Researcher: The target is calpastatin, and the binder is a nanobody; both chains are numbered sequentially from their first residue.
Target sequence: MPSLSALDRFSTAQAPQVADVLAELKRGRKLSHWMWYFFPQLRGLGVSSTAQFYGIESLDEAIAYLDHDVLGPRLRECVALMNTHRNKTAEQILGSVDAMKFRSSLTLFAKASGDEAVFIEALDRYFSGQPDPRTLDLLR
Starting nanobody, the first baseline: QVQLQESGGGLVQAGGSLRLSCAASGSLGSKYLMGWYRQAPGKQREFVAISDSTSVPSAGSVKGRFTISRDNAKNTVYLQMNSLEPEDTAVYYCNVETNGIQYWGQGTQVTVSA

Computed backbone of the complex, before any changes:
Amino acid sequence: MPSLSALDRFSTAQAPQVADVLAELKRGRKLSHWMWYFFPQLRGLGVSSTAQFYGIESLDEAIAYLDHDVLGPRLRECVALMNTHRNKTAEQILGSVDAMKFRSSLTLFAKASGDEAVFIEALDRYFSGQPDPRTLDLLR
Amino acid sequence: QVQLQESGGGLVQAGGSLRLSCAASGSLGSKYLMGWYRQAPGKQREFVAISDSTSVPSAGSVKGRFTISRDNAKNTVYLQMNSLEPEDTAVYYCNVETNGIQYWGQGTQVTVSA
């Protein structure tokens, strides 16, 4: 099981930016750098040390993330805010690179939650219901 | 730019311990990531452990046997490797990432004999 102290890397990074990130998501336009730790993806998808540091190491860590008293509700809130935008693509909201990270993150947390509705809705809305195949491959 | 000085590798018997160190100098800035990767013969380089300069918890583990720590005054990270197994045999590389740029050490060989 992953350590609870390991998840602190996400909560520590998020804390000073929460209000700004929520405002950007409500507006539907990402303006600052926060993707790595608000919509984390499985480790192995990126090669940079930043990608490795904020990479979710396993499905077990993703489950622990969703069960975390702060991180779990915050992720669900952020995805729910994305789901309010009817007239924008994920690329228009996040940019092309970060849209792919969003898809990867949704795929991971849909799997970790047993297809919880908020994650499945986002995949349907922004990605035609298609999960990220690279994330699924790494989880096998 | 950034220069990295690695030390601490060597030959050790299974069950033994080693401590790697890596000191960074140059244009690091106030926020950077520093840590360790490894590459075994015939395999791709893999993530081991990384520490943030701002004292956030480190990421990475090899089944709880490796612990990263740092001395921010010296811009130095350490990798304490315990309960070493032959499959830990690899070249261990120090890495620094700052401002989106990665810097790599030349590597230090760790060899774990049965």
Every pose and every effect discussed here is computed by a structure prediction model, and no experiment has confirmed any of it.

Researcher: The first mutation is Q102E. Gln102 lies in CDR3 of the nanobody and hydrogen-bonds to Ser49 of the target. What does a glutamate do there?

Modeller: Q102E is predicted to be strongly deleterious, so the starting design remains the baseline. The model finds no reliable placement for the mutant, which leaves no new contacts to read. The side chains are similar in size, so the likely problem is the negative charge that replaces a neutral amide.

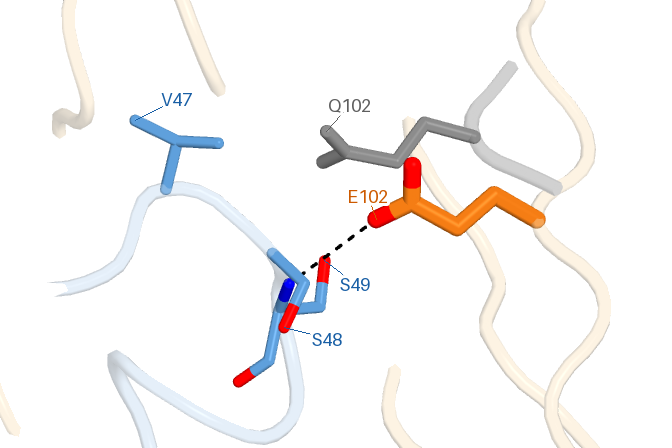
Close-up of Q102E near target residues Val47, Ser48 and Ser49, with the old side chain in gray, the new one in orange and the target's residues in blue. The close-ups each come from a single predicted structure, whose polar contacts are dashed; some don't hold up in repeat predictions, and the text doesn't count them.

Researcher: Next is E97Y, also in CDR3. Glu97 rests against Ser48 and Ser49 of the target, and its side chain hydrogen-bonds to the backbone of Ser49 and Thr50 and to the Thr50 side chain. How does tyrosine compare?

Modeller: Predicted binding is greatly reduced, and the baseline is unchanged. No trustworthy pose emerges for Tyr97. Tyrosine can hydrogen-bond, but it has no carboxylate and is much bulkier, so it probably cannot stand in for the glutamate's bonds to Ser49 and Thr50.

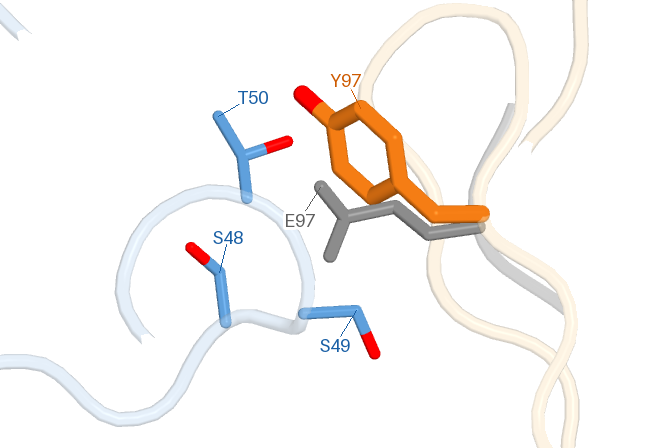
Close-up of E97Y, with the mutant laid onto the earlier design's pose, beside target residues Ser48, Ser49 and Thr50.

Researcher: Now S55G, in CDR2. Ser55 makes no steady contact with the target. Does removing its side chain matter?

Modeller: It does: S55G is predicted to be beneficial, and it becomes the new baseline. Gly55 makes no steady contact either. The gains are nearby, where the binder's Ser58 now hydrogen-bonds to Arg43 and to the backbone of Phe53, and the backbone of Ala59 hydrogen-bonds to Arg43. Glycine is small and flexible, which may let this loop settle better against the target, though the contacts cannot prove that.

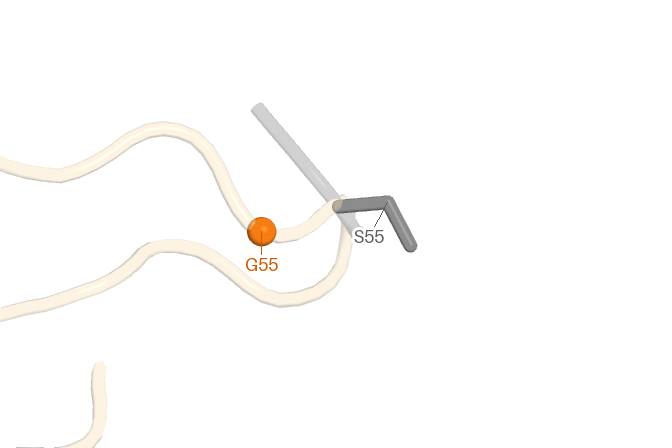
Close-up of S55G, where no target residue is close enough to be drawn.

Researcher: Q102E can be tried again on the S55G baseline. Here Gln102 has only loose contact with Val47, Ser48 and Ser49 of the target. Does the new background change the answer?

Modeller: No, the mutant is again a far poorer predicted binder, and S55G stays the baseline. This time there is a pose to inspect. Glu102 rests against Ser48 and hydrogen-bonds to both the backbone and the side chain of Ser49. Those contacts look richer than the glutamine's, so they don't explain the result. The added negative charge remains a possible cause.

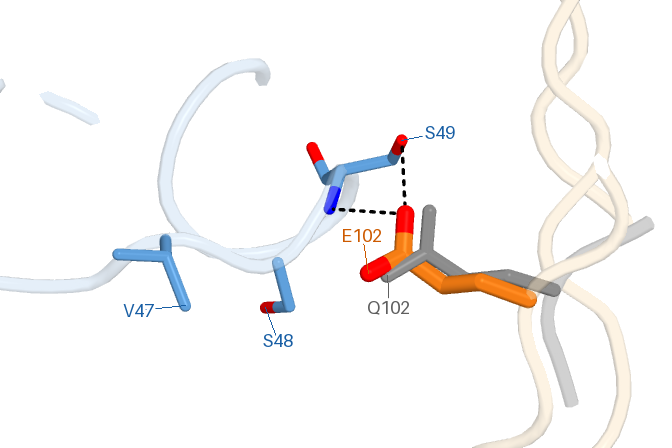
Close-up of Q102E on the S55G background, with target residues Val47, Ser48 and Ser49.

Researcher: The next mutation is L33R, in CDR1. Leu33 sits against Ser49, Thr50 and Phe53 of the target. What happens with a long, charged side chain?

Modeller: L33R is predicted to destabilize the complex severely, and the baseline holds. The model cannot settle on a placement for the mutant. Leucine offers a compact, greasy surface to Phe53, and a positive charge is probably costly in that setting.

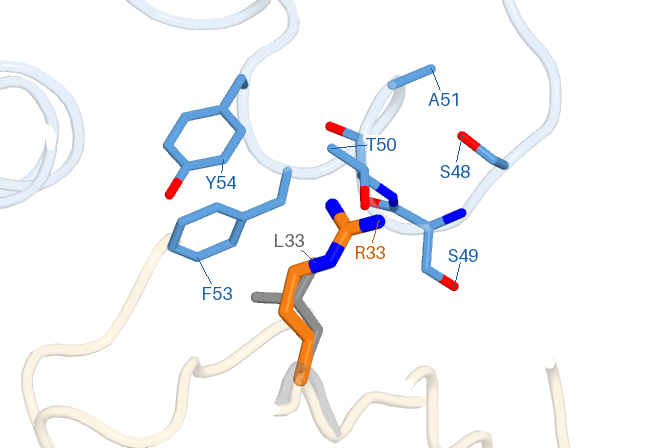
Close-up of L33R, laid onto the earlier design's pose, around target residues Ser49, Thr50 and Phe53.

Researcher: Back to CDR3 with E97S. In the current baseline Glu97 still touches Ser49 and hydrogen-bonds to the backbone of Ser49 and Thr50 and to the Thr50 side chain. Is a small polar residue enough?

Modeller: Apparently not. Predicted binding drops sharply, no dependable pose is found, and the baseline stays. Serine can hydrogen-bond, but it is shorter and uncharged. Like tyrosine, it lacks the carboxylate, which is the simplest explanation that covers both mutants.

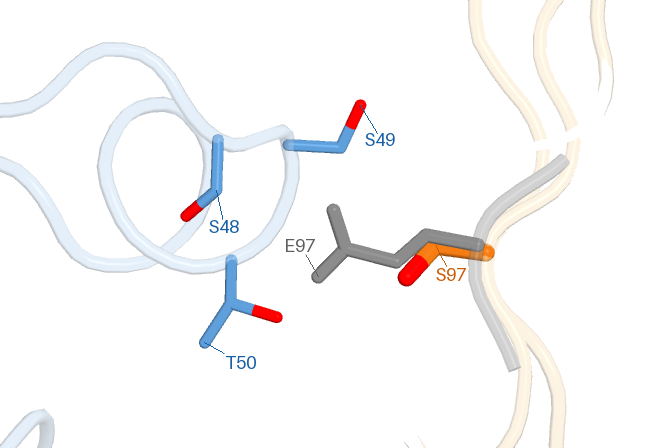
Close-up of E97S, laid onto the earlier design's pose, with target residues Ser48, Ser49 and Thr50.

Researcher: S51Y puts an aromatic residue into CDR2. Ser51 makes only slight contact with Phe53 of the target. Can tyrosine do more with that neighbour?

Modeller: The mutant is a poorer predicted binder, by a clear but not extreme margin, so the baseline is kept. Tyr51 also makes no more than slight contact with Phe53, so the extra aromatic surface goes largely unused. The listed contacts don't show where the penalty comes from; the added bulk is one candidate.

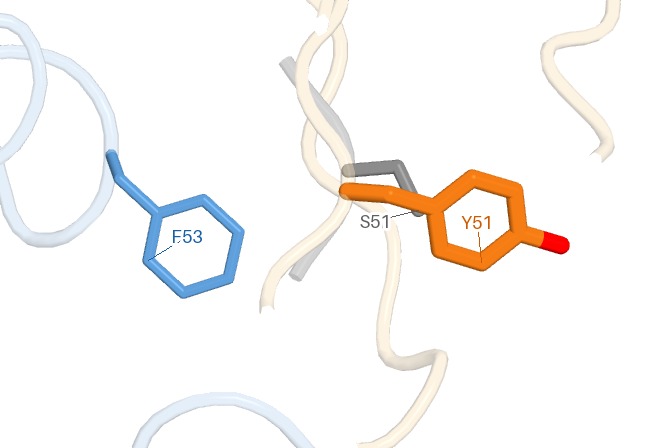
Close-up of S51Y beside target residue Phe53.

Researcher: Position 33 again, with L33I. Leu33 still sits against Ser49, Thr50 and Phe53, and isoleucine is just as hydrophobic. Does it substitute?

Modeller: It is predicted to be strongly deleterious, and the baseline does not move. No confident placement is returned. Since greasiness and size are nearly the same, the difference probably lies in shape: isoleucine branches closer to the backbone than leucine does.

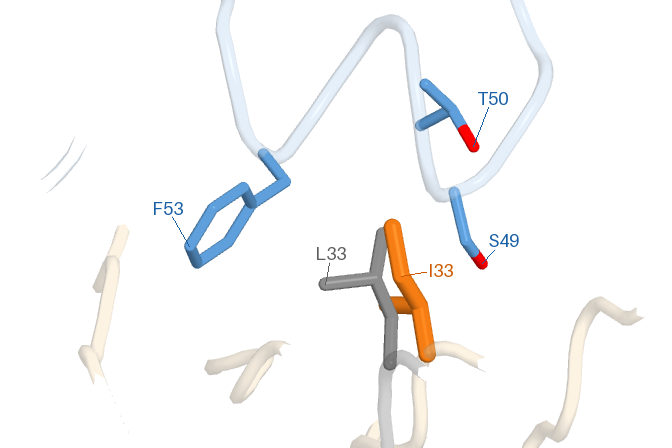
Close-up of L33I with target residues Ser49, Thr50 and Phe53.

Researcher: V56L enlarges a hydrophobic side chain in CDR2. Val56 rests against Arg9 and Phe53 of the target. Does the larger residue help?

Modeller: Predicted binding is essentially unchanged, so the baseline is retained. Leu56 keeps Arg9 and Phe53 and adds Thr12. Around it, the binder's Pro57 gains contact with Ala6 and Asp8, and Ala59 with Phe53. Against that, Ser58 loses its hydrogen bonds to Arg43 and to the backbone of Phe53, along with its contact with the Phe53 side chain. The gains and losses plausibly cancel.

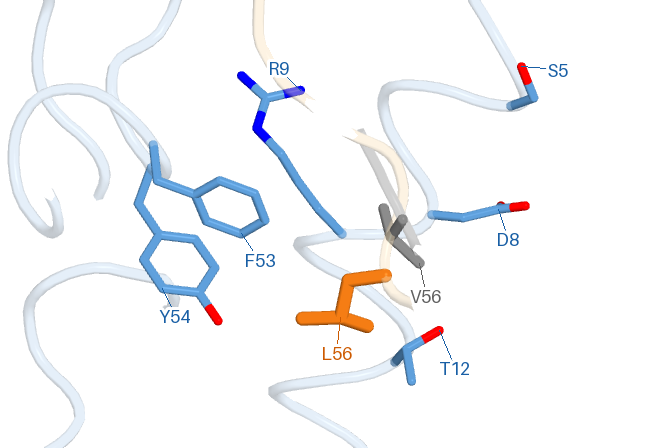
Close-up of V56L among target residues Arg9, Thr12 and Phe53.

Researcher: L33V is the next mutation at the CDR1 position. The leucine's contacts are the same as before: Ser49, Thr50 and Phe53. What does a smaller hydrophobic residue do?

Modeller: Predicted binding is again greatly reduced, with no reliable pose, and the baseline stands. Valine is greasy but shorter than leucine, so it probably fills the space beside Phe53 less well.

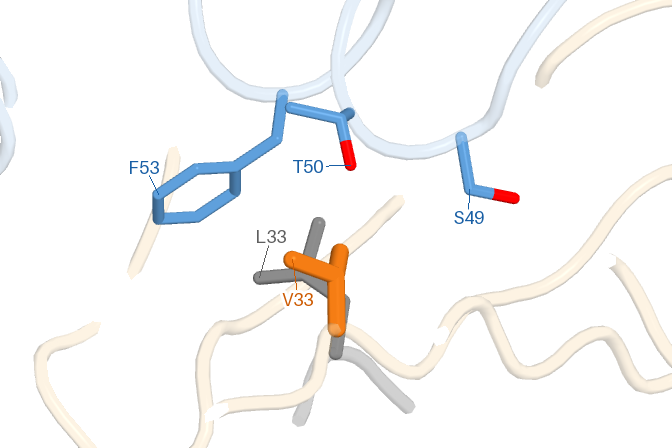
Close-up of L33V with target residues Ser49, Thr50 and Phe53.

Researcher: D52V replaces an acidic residue in CDR2 with a hydrophobic one. Asp52 sits against Phe53 of the target. Would valine suit that aromatic neighbour better?

Modeller: The prediction says otherwise: D52V is far worse, and the baseline remains. The mutant has no well-defined placement. Asp52 shows no hydrogen bond or salt bridge to the target, so its contacts don't explain why it matters so much. All that can be said is that valine removes a charge and polarity the design seems to rely on.

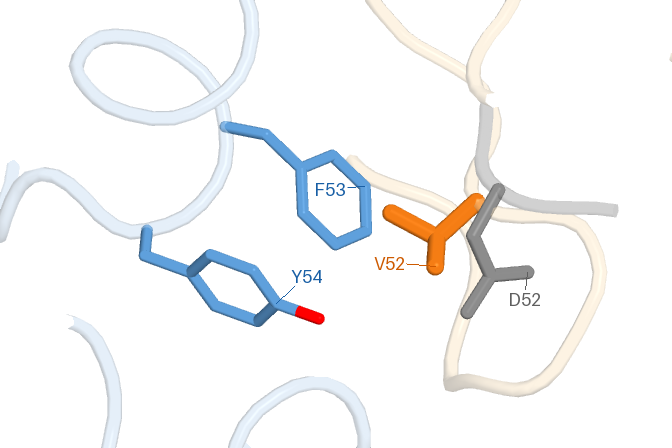
Close-up of D52V, laid onto the earlier design's pose, near target residues Phe53 and Tyr54.

Researcher: L33Y offers an aromatic ring with a hydroxyl in place of Leu33, which touches Ser49, Thr50 and Phe53. How does that fare?

Modeller: L33Y is predicted to diminish binding strongly, and the baseline is unchanged. The model gives no pose worth trusting. Tyrosine is larger than leucine and carries a polar group, and either property could be a poor match for this spot.

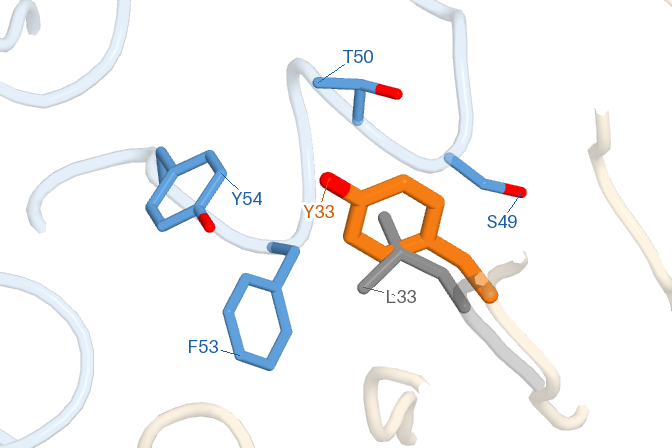
Close-up of L33Y with target residues Ser49, Thr50 and Phe53.

Researcher: P57A is in CDR2. Pro57 has only marginal contact with Phe53 of the target. What changes when the proline becomes alanine?

Modeller: P57A is predicted to boost binding, and S55G+P57A becomes the new baseline. Ala57 rests against both Arg9 and Phe53. The neighbours rearrange too: the backbone of Ser58 now hydrogen-bonds to Arg43, while the Ser58 side chain gives up its bonds to Arg43 and to the backbone of Phe53, and Val56 loses Arg9. Alanine is smaller and less rigid than proline, which may allow the closer fit.

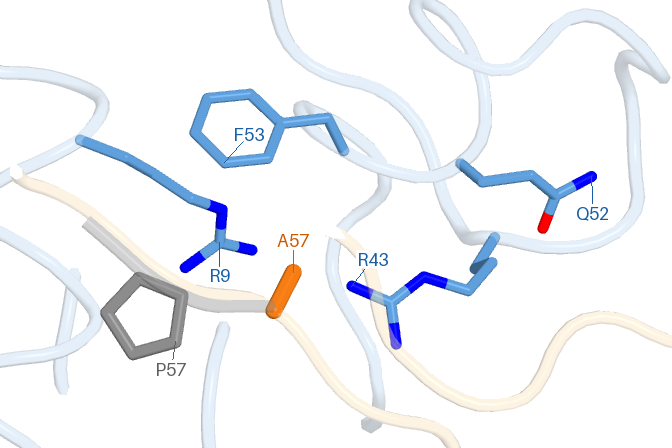
Close-up of P57A, with the old binder laid onto the new pose, beside target residues Arg9, Arg43 and Phe53.

Researcher: With CDR2 altered, S51Y is worth asking about again. Ser51 still has only slight contact with Phe53. Is tyrosine tolerated now?

Modeller: It is predicted to be strongly deleterious, a larger drop than on the previous baseline, so S55G+P57A stays. No confident pose is available this time. Tyrosine's bulk is the likely burden in both backgrounds, though nothing in the contacts confirms it.

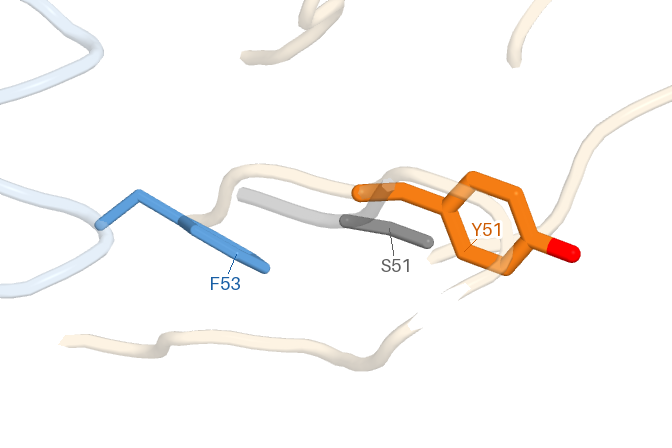
Close-up of S51Y on the S55G+P57A background, with target residue Phe53.

Researcher: I50E brings a charge into CDR2. Ile50 sits against Ser49 and Phe53 of the target. What is the effect?

Modeller: The complex is predicted to be heavily destabilized, and the baseline is kept. The model loses any clear placement. Ile50 gives Phe53 a hydrophobic partner, and a negatively charged side chain is probably a poor replacement for it.

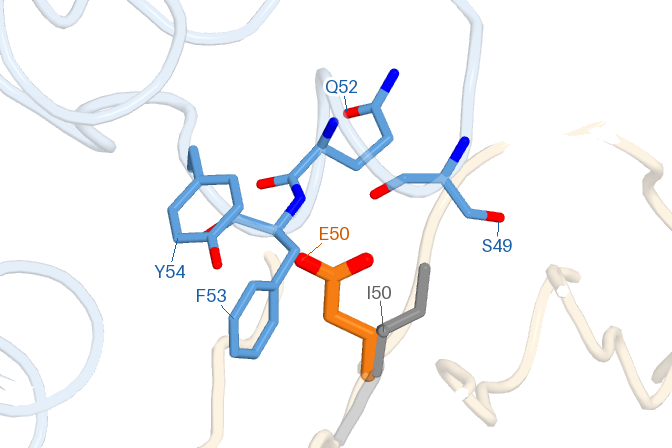
Close-up of I50E, laid onto the earlier design's pose, near target residues Ser49 and Phe53.

Researcher: L33F tests a purely hydrophobic aromatic ring at position 33, where Leu33 touches Ser49, Thr50 and Phe53. Does that work?

Modeller: L33F is a poorer predicted binder, though the loss is not drastic, and the baseline stays. Phe33 touches the same three target residues as leucine. The differences are around it: the binder's Tyr37 loses its hydrogen bond to Ser49, and Glu97 loses those to the backbone and side chain of Thr50 while gaining one to the Ser49 side chain. The larger ring may be disturbing these neighbours.

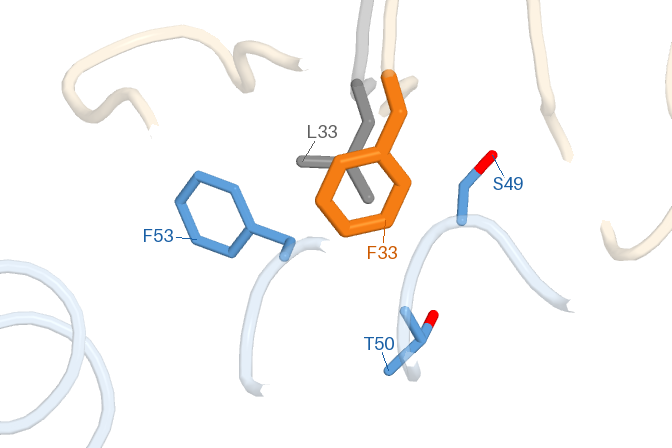
Close-up of L33F with target residues Ser49, Thr50 and Phe53.

Researcher: G55L returns to position 55 in CDR2. Gly55 has only faint contact with Phe53 of the target. Does a large hydrophobic side chain find something to hold?

Modeller: It does, yet predicted binding is plainly reduced and the baseline is retained. Leu55 reaches Asp8, Arg9 and Thr12. Those added contacts evidently don't pay for themselves, perhaps because a bulky side chain costs the loop the freedom that glycine gives it.

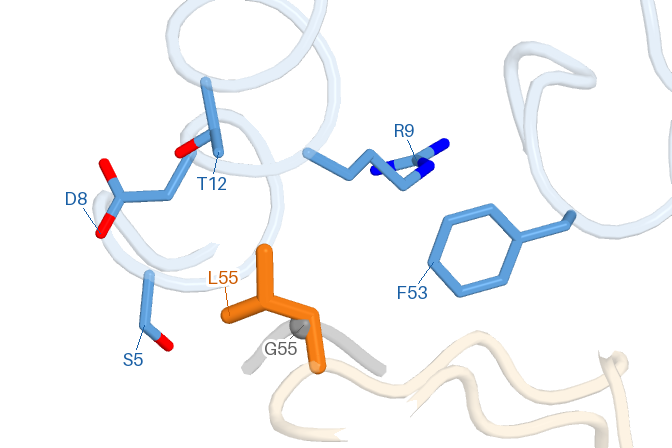
Close-up of G55L among target residues Asp8, Arg9 and Thr12.

Researcher: Which design is the overall best, and how does it compare with the start?

Modeller: It is S55G+P57A, a far better predicted binder than the starting nanobody, although the model is only moderately confident in its interface.
Best design: QVQLQESGGGLVQAGGSLRLSCAASGSLGSKYLMGWYRQAPGKQREFVAISDSTGVASAGSVKGRFTISRDNAKNTVYLQMNSLEPEDTAVYYCNVETNGIQYWGQGTQVTVSA

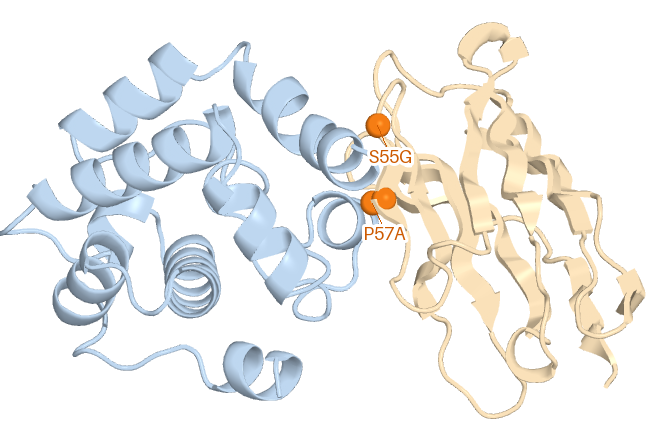
The whole complex of the best design, with the target in pale blue, the nanobody in pale orange, and the side chains at positions 55 and 57 as orange spheres.

Researcher: What, then, does this target want from a binder?

Modeller: The predictions favor a hydrophobic centre held in place by precise polar contacts. On the target, the centre is Phe53, with Ser49 and Thr50 beside it. Position 33 of the nanobody favors leucine: arginine, isoleucine, valine and tyrosine all fare far worse, and phenylalanine less badly, so neither greasiness nor the right set of contacts is sufficient. Position 50 favors isoleucine over a charged glutamate.

In CDR3, position 97 favors glutamate, whose side chain bonds to Ser49 and Thr50; neither tyrosine nor serine replaces it. Position 102 favors a neutral glutamine over glutamate in both backgrounds tested. Position 52 favors aspartate over valine, for reasons the contacts leave open.

The rest of CDR2 favors small residues where contact is slight. Glycine at 55 outdoes both serine and leucine, alanine at 57 outdoes proline, and serine at 51 outdoes tyrosine twice. Position 56 accepts valine or leucine about equally.

Tyr37 and Asn95, which hydrogen-bond to Ser49, Phe47, which rests against Arg43 and Gln52, and Lys63, which forms a salt bridge with the target's Glu57, also belong to the modelled interface. None of them was mutated, so their importance is only suggested. What the predictions advise against is charge beside Phe53 at positions 33 and 50, loss of the glutamate at 97, and bulk added to CDR2 merely to collect more contacts.